# A two-helix minibinder against ribosomal protein uS17

The target is bacterial uS17, a protein of the small ribosomal subunit.

Target sequence: MAEEASNSTRNKRKDLTGVVTSRSGDKSVKVTFFYKIAHPAYRKEVKRKTVVHVHDEKNECGVGDKVEIMETRPLSKLKRWRIVRILEKAPTVGV

The starting design is a 65-residue minibinder: SPQEEYIEQIRDQIEIIQDIVQQLQALAAAAAGDPEAAQEFQEEIRENQAGIRELEELLREEEAQ

The binder lays two helices across the target's strands and loops. Helix 1 begins beside target residues I37 to P40, passes over Y35, V52 and W81, and ends near H53 and the loop from K77 to R80. Helix 2 runs back alongside it, pairing glutamates with the target's K30, R48 and K44.

Structures and outcomes here are all computed, so the verdicts reflect prediction rather than measured affinity. Each design makes one swap in the working design, the best so far.

## The far end of helix 1

The first swap is Q22Y, at a binder glutamine that hydrogen-bonds to target R80. With Q22Y in place, predicted binding is about the same as for the starting design. The tyrosine lies against target K77 and R80, and binder L58 picks up target K44. Ring contact with these long side chains may simply replace what the hydrogen bond provided. Q22 stays.

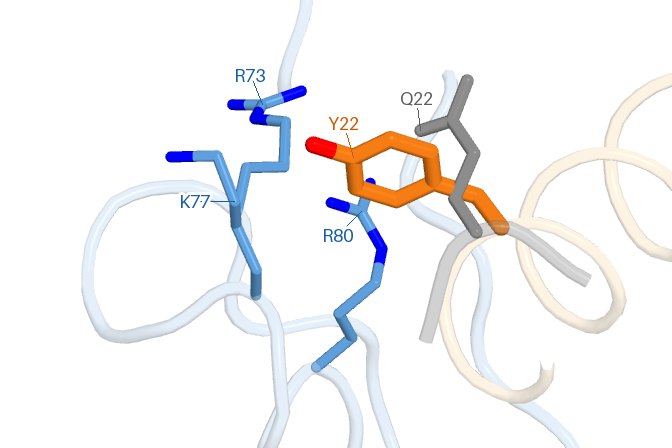
Q22Y beside target R73, K77 and R80, with the old side chain gray, the new one orange and target residues blue. Only one of the repeated predictions is pictured each time, with dashes for its possible hydrogen bonds; some don't hold up in repeat predictions, and the text doesn't count them.

L27I changes a binder leucine that rests against target H53 and L78. The modelled interaction loses strength against the working design, and leucine is kept. Isoleucine reaches the same residues, though binder E62 no longer lies against target H39. The local contacts do not explain the loss; perhaps branching next to the backbone fits this spot less well.

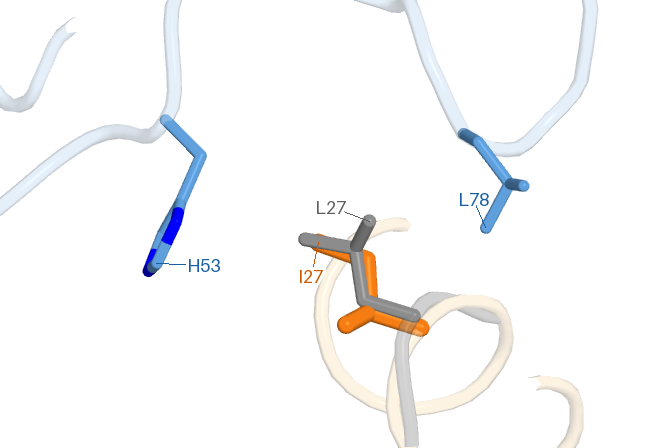
L27I with target H53 and L78.

Q22M replaces the binder's hydrogen-bonding partner for target R80 with a flexible, nonpolar chain. Computed binding is essentially unaltered. Methionine only grazes R80, which, together with the tyrosine result, suggests that this hydrogen bond contributes little. The swap is set aside.

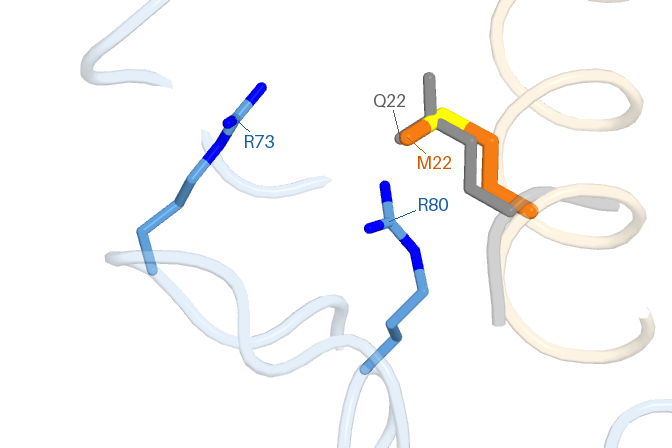
Q22M near target R73 and R80.

## Across the strands

I17Q puts a polar group where the binder's isoleucine touches target Y35. Predicted binding stays level with the working design. The glutamine leaves Y35 and hydrogen-bonds to target T50, while binder N48 loses its own bond to T50 and binder E62 loses close contact with target H39. This looks like an exchange of partners with no net profit, and I17 remains.

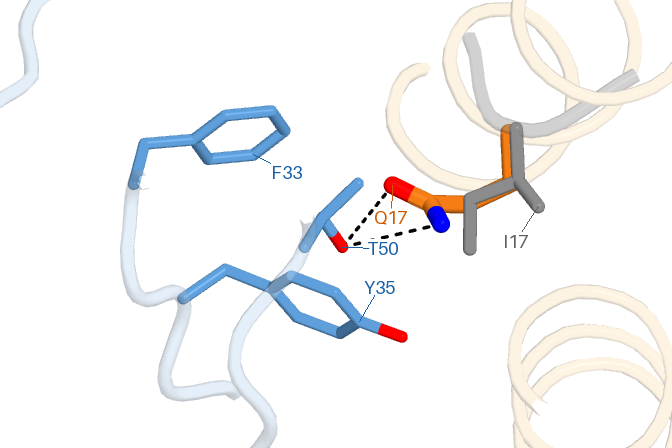
I17Q among target F33, Y35 and T50.

Q13V shortens a binder glutamine lying against target Y35 and I37. The Q13V variant gains predicted strength and becomes the working design. Valine touches the same residues, so the gain probably comes from the character of the contact. A compact hydrocarbon suits an aromatic ring and an isoleucine, and it has no amide to strip of water on binding.

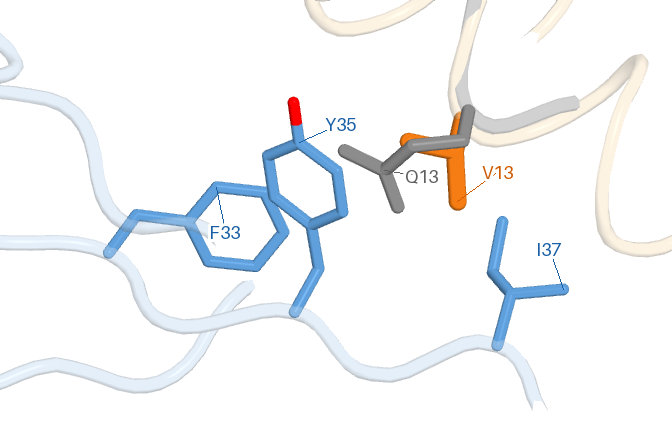
Q13V with target F33, Y35 and I37.

## Helix 1 between the two loops

Q9R alters a binder glutamine that touches target I37 and hydrogen-bonds to the backbone of K36. The computation gives much the same binding as before. Arginine keeps the I37 contact but drops the hydrogen bond, so the aliphatic stem may be the useful part of either residue. Q9 is retained.

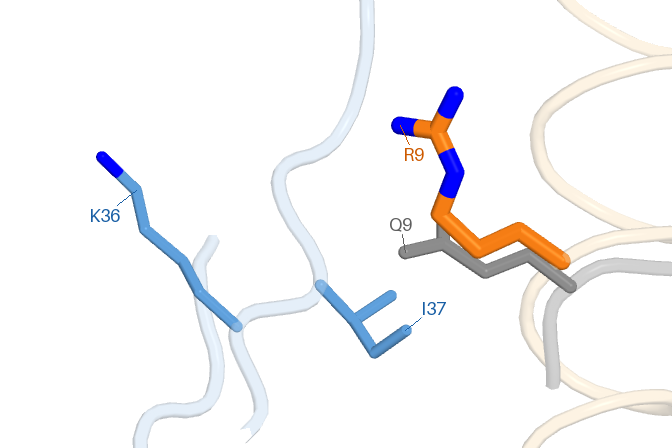
Q9R beside target K36 and I37.

Y6W enlarges the binder ring that sits against target I37, A38, H39 and P40. With Y6W in place, predicted binding is far weaker, and tyrosine stays. Tryptophan keeps all those neighbours and even adds a hydrogen bond to the A38 backbone, while binder L58 loses target V46. The contacts hardly account for so large a drop, though the bulkier ring may nudge the helices out of position.

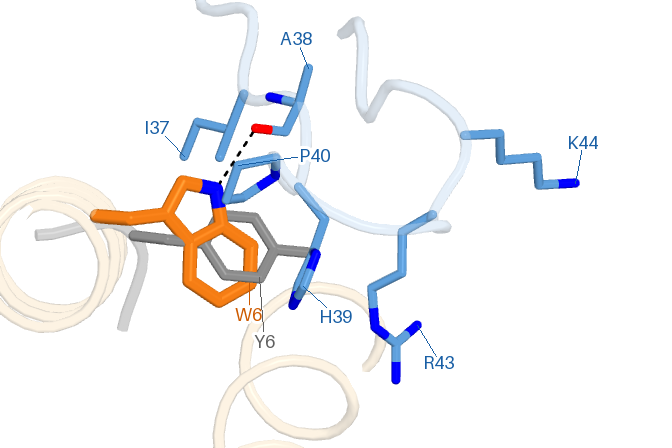
Y6W against target I37, A38, H39 and P40.

Q23R changes a binder glutamine that lies against target H53 and R80 and hydrogen-bonds to the backbones of H53 and L78. The modelled interaction loses a great deal of strength, and the swap is dropped. The complex cannot be placed reliably, so there are no new contacts to interpret. A long, positive side chain would plausibly be unwelcome so close to target K77, K79 and R80.

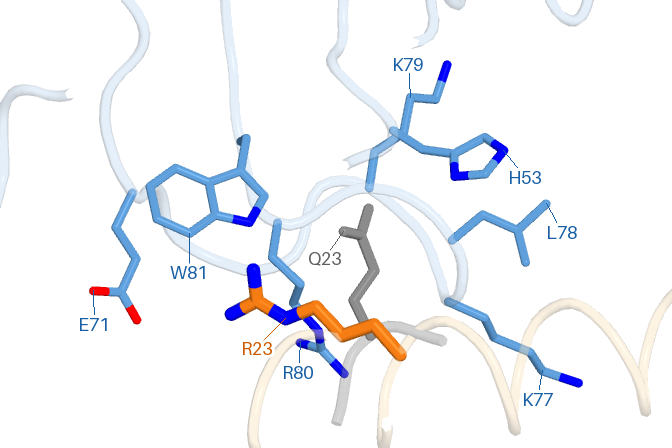
Q23R at the site formed by target H53, L78, R80 and W81.

D19Q removes a charge from the binder. In the working design this aspartate forms salt bridges with target K14 and R80, although it also sits against the like-charged E71. The computed result is weaker binding, so D19 stays. Glutamine keeps only a hydrogen bond to R80. The salt bridges are apparently worth more than relief from any repulsion by E71.

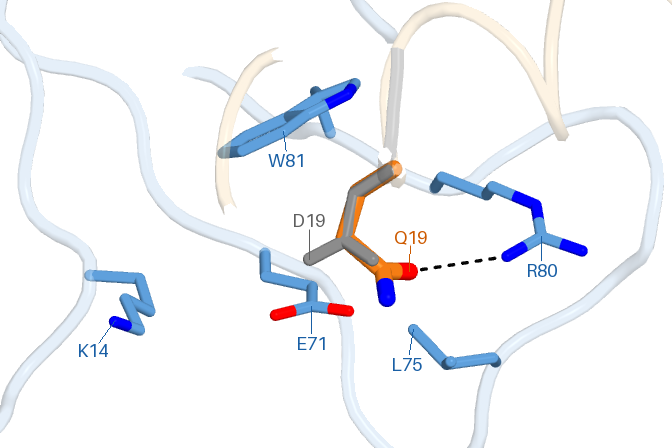
D19Q among target K14, E71 and R80.

Y6F takes the hydroxyl off the binder ring that contacts target I37 through P40. Predicted binding is weaker than for the working design, which keeps its tyrosine. Phenylalanine has the same neighbours, but binder Q9 loses its bond to the target K36 backbone, and binder E54 and L58 come away from target V46. With both a larger and a smaller ring disfavoured, tyrosine's particular shape may help seat this end of the binder.

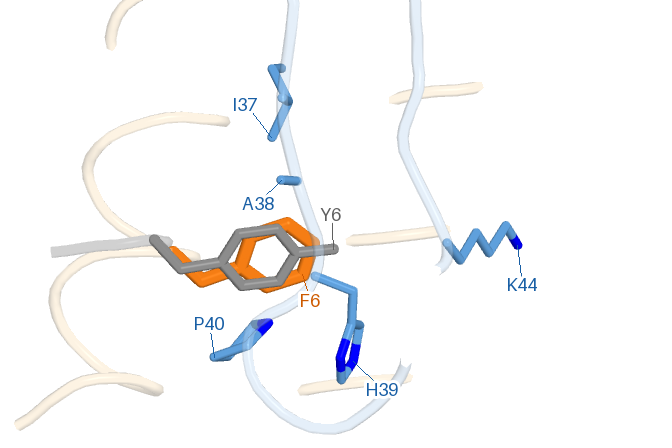
Y6F against target I37, A38, H39 and P40.

Q23H puts an imidazole in place of the binder glutamine that touches target H53 and R80 and bonds to the H53 and L78 backbones. The variant gains modelled strength and becomes the working design, carrying V13 with it. Histidine gives up the H53 backbone bond but keeps the one to L78, and it nestles among H53, L78, R80 and W81. Binder I17 also gains contact with target F33, and binder D19 with R80. A compact, largely neutral ring probably fills this site while still hydrogen-bonding, without arginine's length or charge.

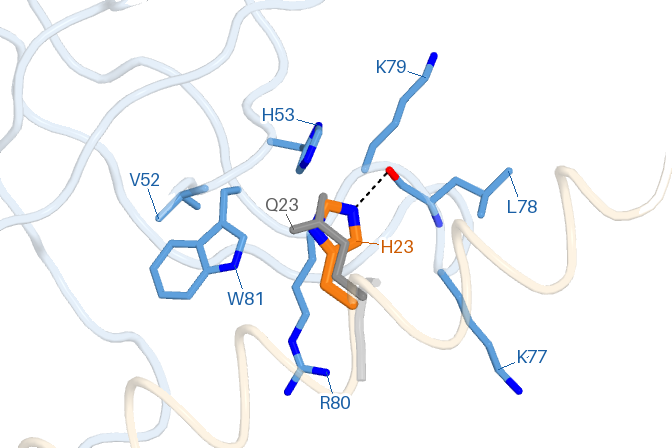
Q23H among target H53, L78, R80 and W81.

## Helix 2

L55P replaces a binder leucine that touches target Y35. Computed binding weakens, and leucine is kept. Proline contacts target I37 instead, and the binder loses Q9's bond to the K36 backbone, I17's contact with F33 and E40's salt bridge with K30. Proline lacks the backbone NH that a helix relies on, so a distorted helix 2 could explain such scattered losses.

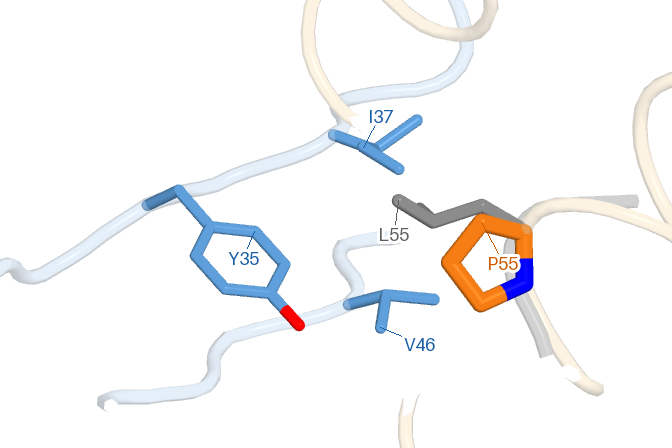
L55P near target Y35, I37 and V46.

E54V changes a binder glutamate that touches target V46 and forms a salt bridge with R48. With E54V in place, predicted binding is about the same. Valine keeps V46 and gives up the salt bridge. Binder L58 gains target I37, while binder V13 loses I37 and I17 loses F33. The salt bridge seems dispensable, or else the repacking offsets its loss. E54 stays.

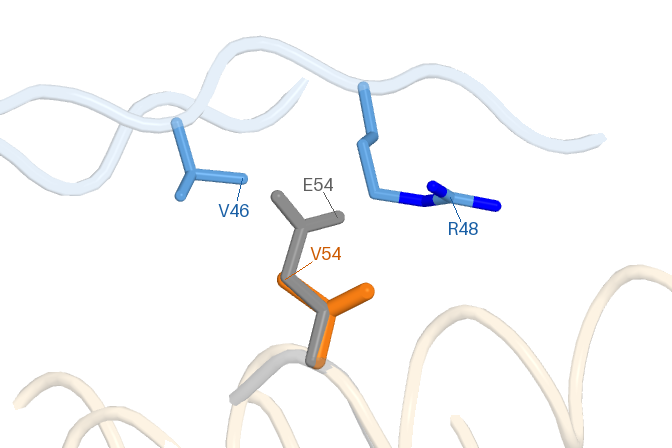
E54V beside target V46 and R48.

## Along the length of helix 1

P2L swaps the proline at the binder's tip, which touches target P40. The variant keeps the predicted strength of the working design. Leucine touches P40 too, and a contact at the rim is probably undemanding about shape. P2 is retained.

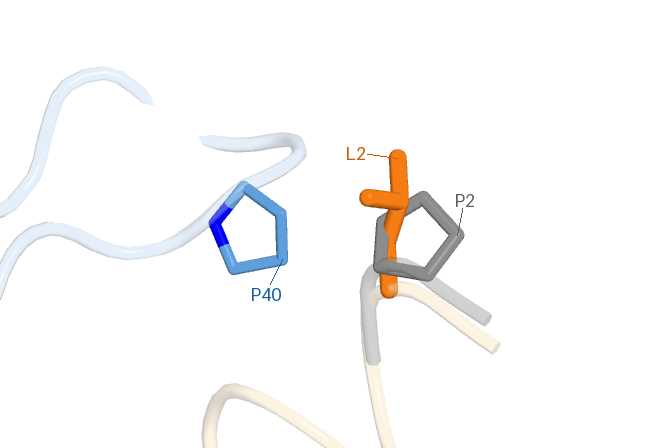
P2L next to target P40.

L27Y puts an aromatic ring in place of the binder leucine, which in the current working design touches target H53. Computed binding is far weaker, and the swap is discarded. Tyrosine still contacts H53, but the neighbourhood rearranges. Binder D19 and Q22 lose their hold on target R80, while binder H23 bonds to target E71 and the K79 backbone, and binder E15 pairs with target K14. The ring may displace this end of the helix, with the new polar contacts failing to compensate.

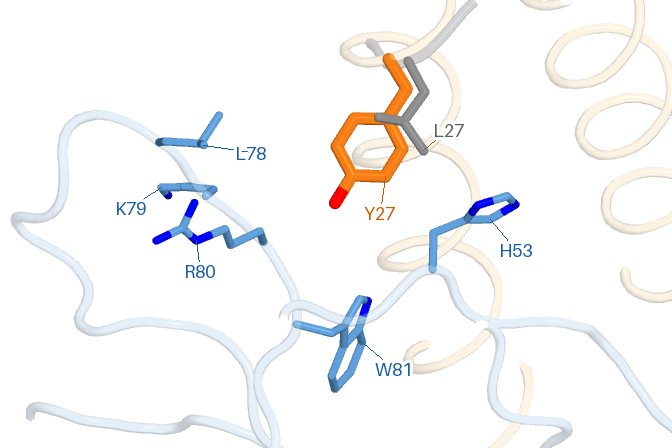
L27Y with target H53, L78 and R80.

I10L moves the branch point of a binder side chain that touches target I37. Predicted binding is about level with the working design. Leucine keeps I37, although binder L55 loses target Y35 and binder L58 loses target V46. Either aliphatic shape seems adequate here, and I10 stays.

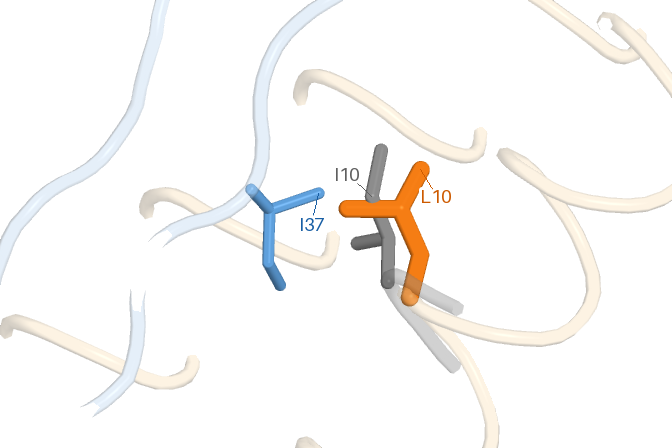
I10L against target I37.

L27H offers a smaller, polar ring in place of the binder leucine beside target H53. The modelled interaction loses much of its strength, and leucine remains. The prediction settles on no dependable arrangement, so the contacts cannot be read. Since isoleucine and tyrosine also fare worse, the site probably prefers leucine's particular shape as well as its nonpolar character.

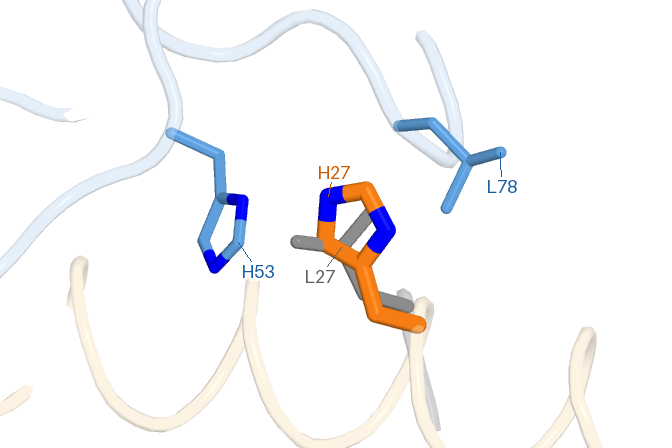
L27H near target H53 and L78.

Y6F comes up again, now with H23 present, at the binder tyrosine lying against target I37 through P40. The computation gives weaker binding, and tyrosine is kept. Phenylalanine holds the same neighbours, but binder Q9 loses both target I37 and its K36 backbone bond, and binder I17 loses target F33. The hydroxyl has no evident bonding partner on the target, so its value may be indirect.

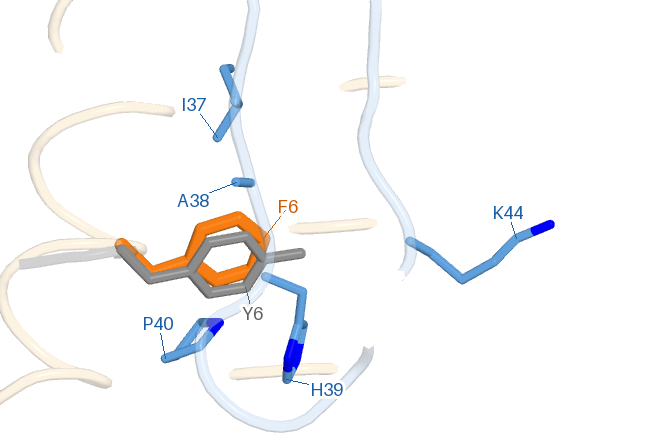
Y6F in the H23 background, with target I37, A38, H39 and P40.

## What uS17 asks of a binder

The best design overall carries Q13V and Q23H. It is predicted to bind far better than the start, with a confidently modelled interface.

Final sequence: SPQEEYIEQIRDVIEIIQDIVQHLQALAAAAAGDPEAAQEFQEEIRENQAGIRELEELLREEEAQ

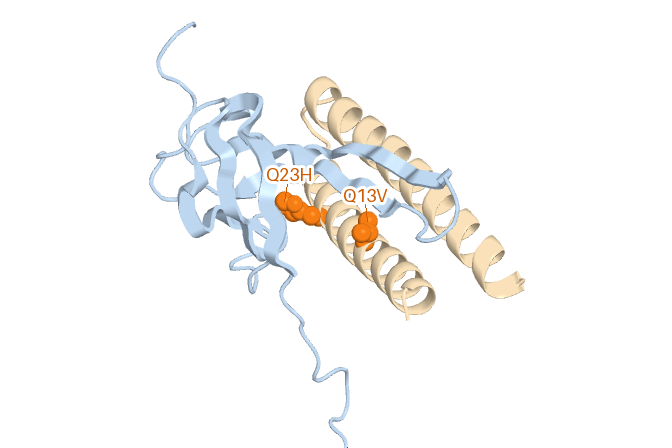
The final complex, with the target pale blue, the binder pale orange and the changed side chains as orange spheres.

The predictions favor a binder anchored along helix 1. They favor tyrosine at binder position 6 against the target's I37 to P40 stretch, and a compact nonpolar valine at 13 over target Y35 and I37. Further along, they favor aspartate at 19 between target K14 and R80, histidine at 23 among target H53, L78, R80 and W81, and leucine at 27 beside target H53.

Binder positions 2, 9, 10, 17, 22 and 54 tolerate the swaps tried, even where a hydrogen bond or salt bridge disappears. The predictions argue against tryptophan or phenylalanine at 6, a neutral amide at 19, arginine at 23, isoleucine or the tested rings at 27, and proline at 55 in helix 2. On this surface, they reward a well-fitted side chain more consistently than an added hydrogen bond.